# Designing a minibinder against the thioesterase YigI

A lone histidine sits among valines and a leucine on a sheet of bacterial medium/long-chain acyl-CoA thioesterase YigI, with charged side chains around the rim. An 84-residue minibinder lays its own strands against this surface. Every structure here is modelled, and every verdict on binding is a prediction computed from the model, not a measurement.

Target sequence: MDQLSLESRIRQSFDRQSLMRTLGAELVSVGDGEVHIRLPAAPHIAQQHGFAHAGAIASIADSACGYACLSRMGASDAVLSVEFKINLMAPATGSAFLAVGKVLRAGRTISVATAEVFAESEDAEPRCIAIMQATMMRVEARGGLSG

Starting binder: DKDKKRSERVKLKDKKTGNTYVVGVYVDRKKILASIVKEDKKGDREAYLLKGKRNKEGVEKMLKKAKKYKLNVPAEYLEKFLKQ

In silico complex, binder last:
């Protein structure tokens, strides 16, 4: 599938995901088993100490894993999360966060992906603050889902 | 056309260091987003976010930041893409 068609399909799916809109997440890059999702820091995703909430970090990581897997699937396929584990290794501080999702193994039905989440600030080197491994399931269009 | 969205994804290699980069760039009416994922020979990864306004000053600030991070190969690519 060429890059323009692949990106358009995944951006349409991303735009339909109201959670990403609620979080303020932005899709930066899509292609060949790797997806980049940016999340600006904001009060509405903060936890009680002002860090980005672990749920917000997990949400962009999960979406990055799912779309990374979907980028290796057919145009009418959909993807559903089966399982993920996230390790939150550092406080989520910074001006924005980038989830980098990458396929580890693309099976016919089951795929495994990882995501790394990096925190950015104006004056510091980026830091990896979280790592996710996820299991994703391909669902064919005949299953009633697309995207 | 100011309303036209542009995006691209490219894999780049710096042969001097052996670093590879996955560079994503997305441009819409108001903003430019770029992500640069650097991977060294050992497989260790770092990721950089760049954001700027869709104007000359915004582009210049983004490129200056990429050069500050020593991301010269991605910066050259971004400069060519954004000047189109």
């Amino acid at each position: 599938m060429d890059q323009l068609s692949l990106e358009s399909r995944i951006r349409q799916s991303f735009d339909r995901q109201s959670l990403m809109r609620t979080l303020g997440a932005e899709l930066v890059s899509v292609g060949d088993g790797e997806v980049h999702i940016r999340l600006p820091a904001a009060p509405h995703i903060a936890q009680q100490h002002g860090f980005a909430h672990a749920g917000a970090i997990a949400s962009i990581a999960d979406s990055a894993c799912g779309y990374a897997c979907l980028s290796r699937m057919g145009a009418s396929d959909a993807v559903l999360s089966v399982e993920f584990k996230i390790n939150l290794m550092a406080p989520a501080t910074g001006s924005a966060f980038l989830a980098v999702g990458k396929v580890l193994r693309a099976g016919r039905t089951i795929s495994v992906a990882t995501a790394e989440v990096f925190a950015e600030s104006e004056d510091a080197e980026p830091r990896c603050i979280a790592i996710m491994q996820a299991t994703m399931m391909r669902v064919e269009a005949r299953g009633g889902l697309s995207g | 056309d100011k309303d036209k969205k542009r995006s691209e994804r490219v894999k780049l290699k710096d042969k001097k260091t052996g670093n590879t980069y996955v560079v994503g760039v997305y441009v819409d009416r108001k903003k430019i987003l770029a992500s640069i994922v650097k991977e060294d020979k050992k497989g260790d990864r770092e990721a950089y976010l760049l954001k700027g306004k869709r104007n000359k000053e915004g582009v210049e600030k983004m490129l200056k930041k990429a050069k500050k991070y020593k991301l010269n190969v991605p910066a050259e690519y971004l400069e060519k893409f954004l000047k189109q």

Target residues are always marked as such, and all others belong to the binder. Each mutant is made from the running best and compared with it.

## A to F at position 47, L to N at position 49

Problem. True or false: this mutant would outperform the running best.

Solution. False, it is predicted to bind far worse. In the fourth strand, A47 rests on target F118, while L49 lies against target R38, L98 and E120, its backbone hydrogen-bonding to the last. The mutant has no reliable docked structure. Phenylalanine may crowd a space that fits alanine, but either swap could be responsible.

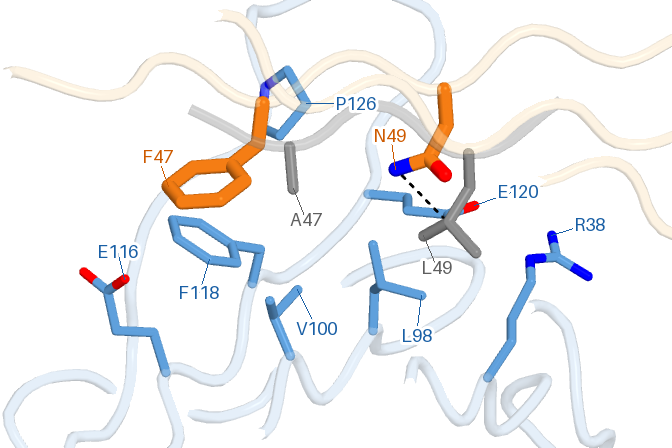
The swaps to F47 and N49 near target R38, L98, F118 and E120, with old side chains gray, new ones orange and target residues blue. Only one of the repeated predictions is pictured each time, with dashes for its possible hydrogen bonds; the discussion ignores those that don't recur across predictions.

## Y to A at position 26

Problem. Suppose we introduce this swap. What happens to binding?

Solution. Predicted binding decreases. Y26, in the second strand, lies against target R11, whereas alanine only grazes target V28. K51 also loses its salt bridge to target E26. The ring probably supplies a broad surface for the arginine that a methyl group cannot.

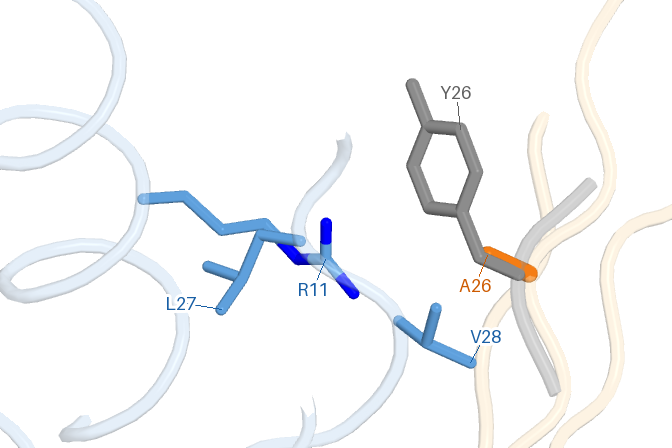
The swap to A26, with target R11, L27 and V28.

## S to T at position 35, V to S at position 37

Problem. Predict the effect on complex formation.

Solution. It is predicted to be strongly disfavoured. In the third strand, S35 hydrogen-bonds to target H36 and nestles against target V28 and L98, while V37 covers target H36 and V100. The mutant cannot be placed with confidence. Crowding at 35 or lost nonpolar surface at 37 could explain it.

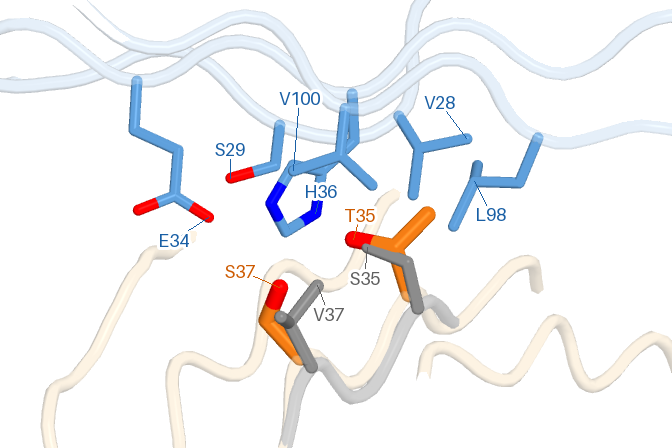
The swaps to T35 and S37, laid onto the earlier pose beside target V28, H36, L98 and V100.

## K to E at position 51

Problem. Does this swap disrupt association with the target?

Solution. No, association is predicted to improve. K51, in the fourth strand, pairs with target E26 but puts its positive charge beside target R38. Glutamate forms a salt bridge with that arginine instead, and L33 now touches it too. Turning repulsion into attraction probably outweighs the lost pairing. This mutant becomes the running best.

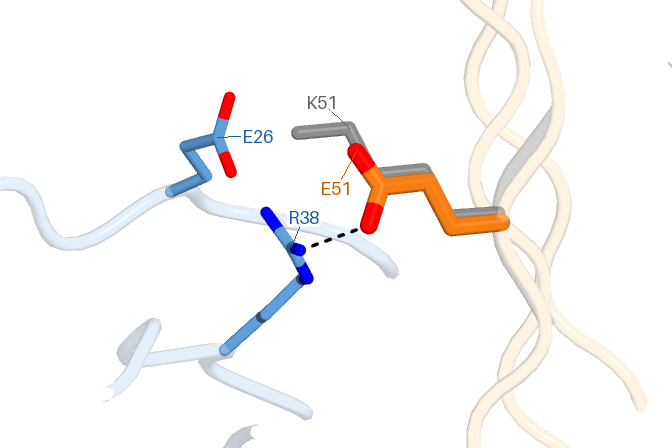
The swap to E51, with target E26 and R38.

## L to Q at position 33, E to W at position 51

Problem. Do these swaps reduce binding?

Solution. Yes, predicted binding falls sharply. L33, in the third strand, touches target E26, V28 and R38. Glutamine keeps the first two and hydrogen-bonds to target E26, but leaves the arginine. W51 leans on target R38 without a salt bridge. The new hydrogen bond apparently cannot repay the combined losses.

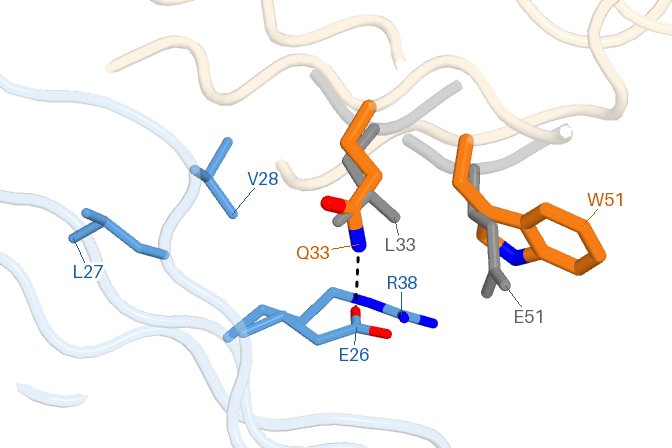
The swaps to Q33 and W51, with target E26, V28 and R38.

## L to F at position 33, S to K at position 35

Problem. True or false: this mutant would outperform the running best.

Solution. False, it is expected to fall far behind, and the model finds no dependable pose. Both swaps enlarge side chains that meet target V28. Lysine also puts a charge where serine hydrogen-bonds to target H36, so crowding and a buried charge are both plausible causes.

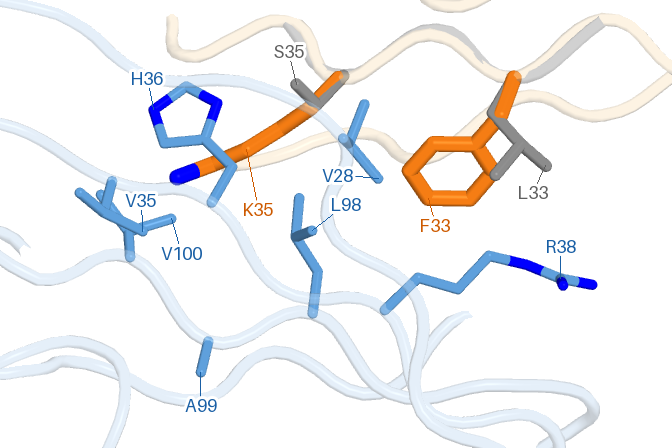
The swaps to F33 and K35, laid onto the earlier pose near target V28, H36, R38 and L98.

## R to L at position 45

Problem. What happens to binding if we make this swap?

Solution. Predicted binding drops steeply. R45, in the fourth strand, forms a salt bridge with target E116 despite lying against the like-charged target K102. With leucine, no convincing complex emerges. The bridge seems worth much more than relief from that repulsion.

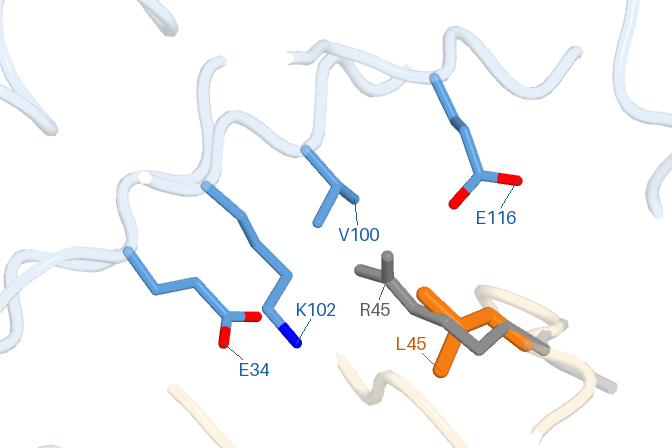
The swap to L45, laid onto the earlier pose with target E34, V100, K102 and E116.

## R to Y at position 6, I to V at position 36

Problem. Predict the effect on complex formation.

Solution. It is predicted to be favoured. Neither strand position touches the target steadily, before or after. Elsewhere, R9 gains a hydrogen bond to the backbone of target G31, and E39 pairs with target K102. The benefit may be indirect, through how the binder's sheet sits. Both swaps are carried forward.

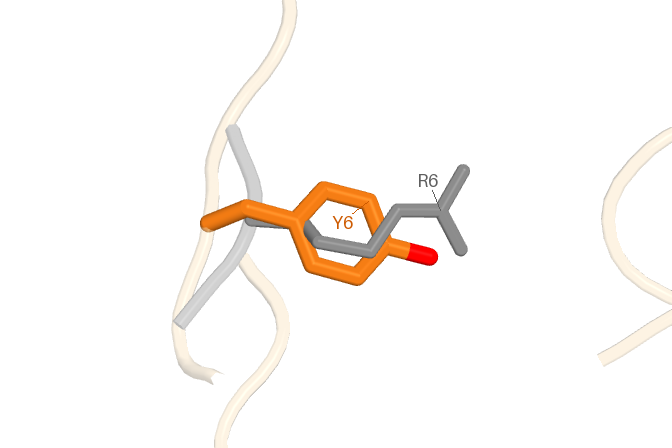
The swap to Y6, with no target residue close enough to draw.

## K to R at position 38, L to S at position 49

Problem. Do these swaps disrupt association?

Solution. No, the model expects them to promote it. Position 38 has no lasting target contact with either side chain. S49 keeps leucine's backbone hydrogen bond to target E120, adds side-chain bonds to target R38 and E120, and touches target L98. K65 also pairs with target E120. A hydroxyl plausibly suits this charged spot, though serine's share is not isolated. Both swaps join the running best.

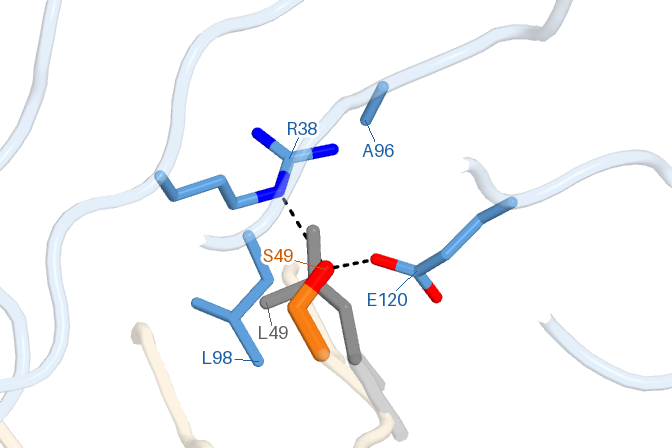
The swap to S49, with target R38, A96, L98 and E120.

## D to W at position 28, G to Y at position 52

Problem. Do these swaps reduce binding?

Solution. Yes, the predicted loss is large. Neither loop position 28 nor strand position 52 holds a target contact, before or after. E51 regains a salt bridge with target R38, which had lapsed, but also nears the like-charged target E26. These shifts hardly explain so large a loss, and the rings may strain the binder itself.

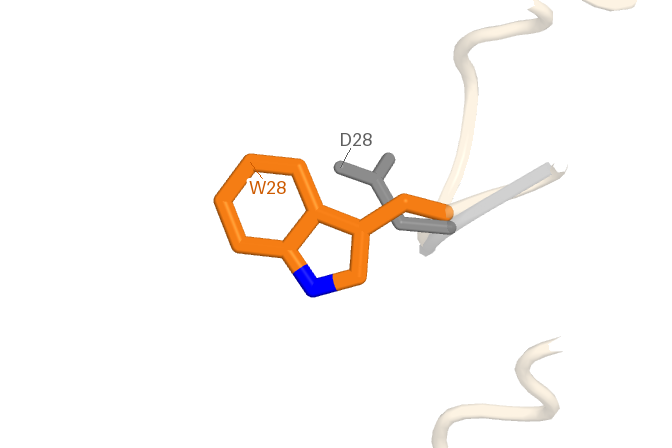
The swap to W28, with no target residue near enough to show.

## E to W at position 51

Problem. True or false: this swap alone would outperform the running best.

Solution. False, it is predicted to underperform. Both side chains rest against target R38 here, and K68 loses its salt bridge to target D123. An acid probably complements the arginine better than a neutral ring does, even without a steady bridge.

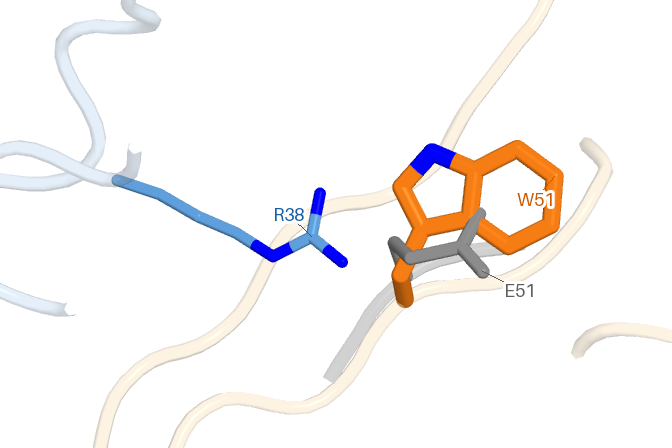
The swap to W51, beside target R38.

## K to V at position 4, Y to A at position 26

Problem. Suppose we introduce both. What happens to binding?

Solution. It is expected to decrease. Loop residue K4 has no steady partner, but valine reaches target R11. A26 gives up that arginine for target V28. As with the earlier alanine mutant, the missing ring is a likely cost, and valine apparently cannot replace it.

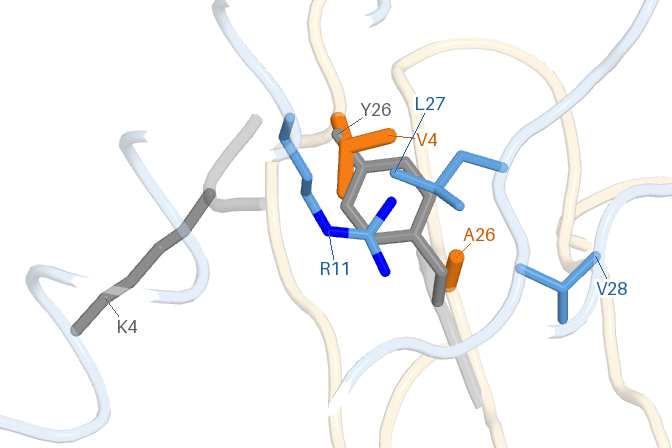
The swaps to V4 and A26, with target R11, L27 and V28.

## K to V at position 4, L to I at position 33

Problem. Predict the effect on complex formation.

Solution. It is predicted to be disfavoured. V4 makes no steady contact this time, and isoleucine meets target E26 and V28 just as leucine does. Elsewhere, S49 leaves target L98 and K68 leaves target D123, while other salt bridges form. The contacts give no clear explanation.

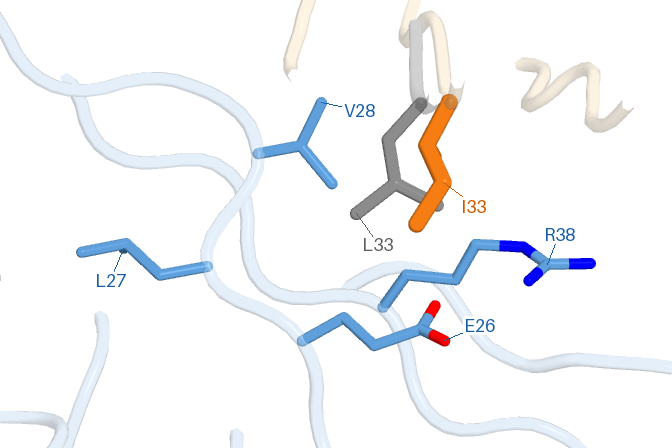
The swap to I33, with target E26, L27, V28 and R38.

## V to L at position 37, A to S at position 47

Problem. Do these swaps disrupt association?

Solution. Yes, severely, according to the prediction. L37 keeps target V100 but trades target H36 for target F118. S47 stays on target F118, reaches target L98 and hydrogen-bonds to target E120. In the binder's helix, K68 and Y69 lose their bonds to target D123 and A124. Larger side chains at the centre may shift the whole fit.

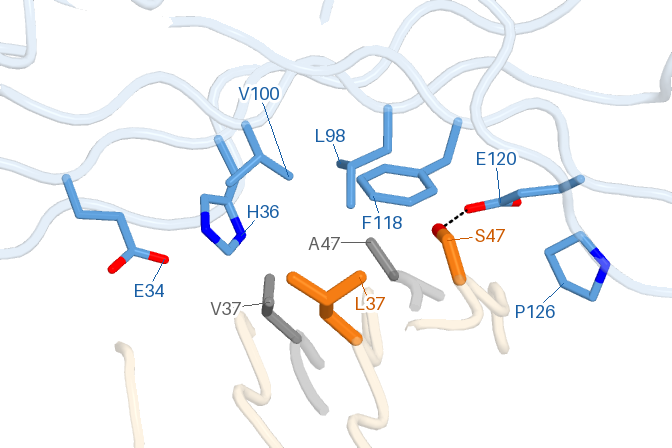
The swaps to L37 and S47, among target H36, L98, V100, F118 and E120.

## L to E at position 33, Y to K at position 48

Problem. Do these swaps reduce binding?

Solution. Yes, predicted binding is far weaker, and the docking is uncertain. L33 lies on target E26 and V28, and Y48 on target P126. Glutamate would probably repel target E26, while lysine removes a ring well suited to packing on proline.

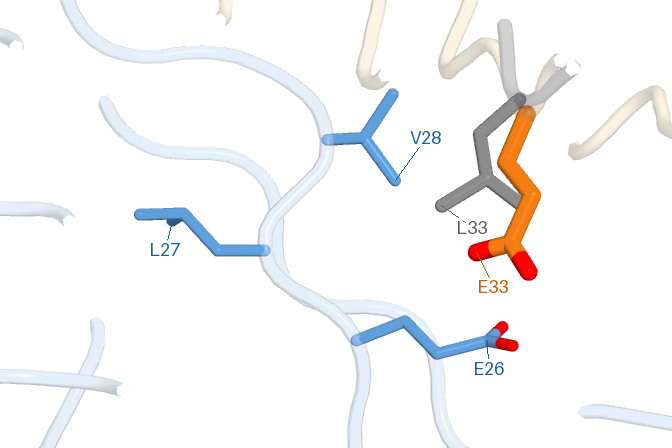
The swap to E33, laid onto the earlier pose with target E26, L27 and V28.

## S to A at position 7, G to L at position 24

Problem. True or false: this mutant would outperform the running best.

Solution. False, it is predicted to do much worse. In the first strand, A7 exchanges serine's hydrogen bond to target E7 for packing on target Q3, L4 and E7. In the second, G24 only skims target V28 and S29, whereas leucine presses on target S29, V30 and G31. S35 loses target V28 and L98, and K31 its bridge to target E26. The added bulk may prop the sheets apart.

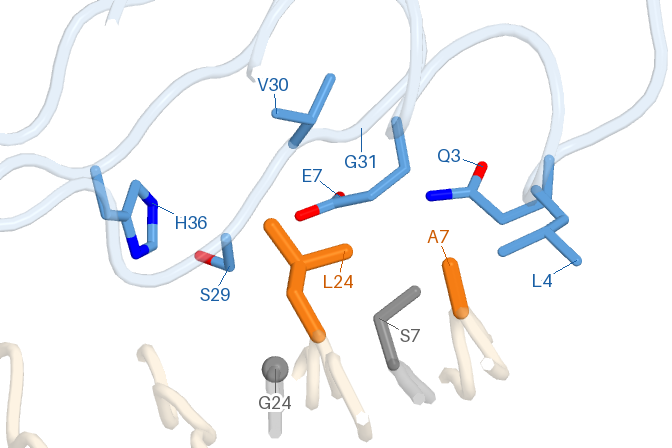
The swaps to A7 and L24, with target Q3, L4, E7, S29, V30 and G31.

## D to W at position 28

Problem. What happens to binding with this swap alone?

Solution. Predicted binding decreases. Neither side chain steadily contacts the target, yet K65 loses target E120 and Y69 loses the backbone of target A124, so the effect seems indirect. The larger drop when Y52 is also present suggests that tyrosine adds a cost of its own.

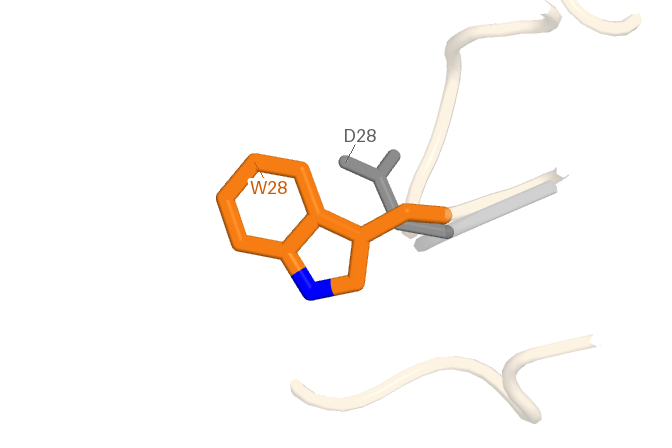
The swap to W28, with no target residue in drawing range.

## What this target wants

The best design carries Y6, V36, R38, S49 and E51. It is predicted to bind far better than the start, with a confidently modelled interface.

Final binder: DKDKKYSERVKLKDKKTGNTYVVGVYVDRKKILASVVREDKKGDREAYSLEGKRNKEGVEKMLKKAKKYKLNVPAEYLEKFLKQ

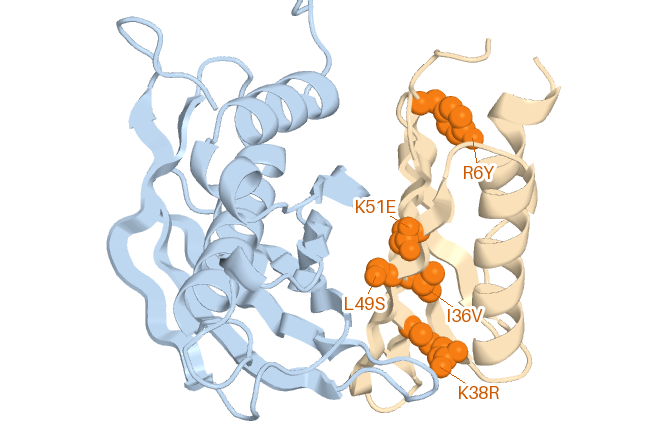
The whole final complex, with the target pale blue, the binder pale orange and side chains that differ from the start as orange spheres.

At the centre, the predictions favour compact side chains: S35 and V37 on target H36, and A47 on target F118. Around them, they favour L33 on target V28, with aromatic Y26 and Y48 on target R11 and P126. At the rim, they favour basic R45 for target E116, acidic E51 beside target R38, and a hydroxyl at 49 between target R38 and E120.

The evidence is firmest at positions 26, 45 and 51, each changed alone, while the other preferences rest on paired swaps. The predictions argue against added bulk at 24, 35, 37 and 47, a like charge facing target R38, and large rings at 28 and 52, even though those two positions make no steady contact with the target.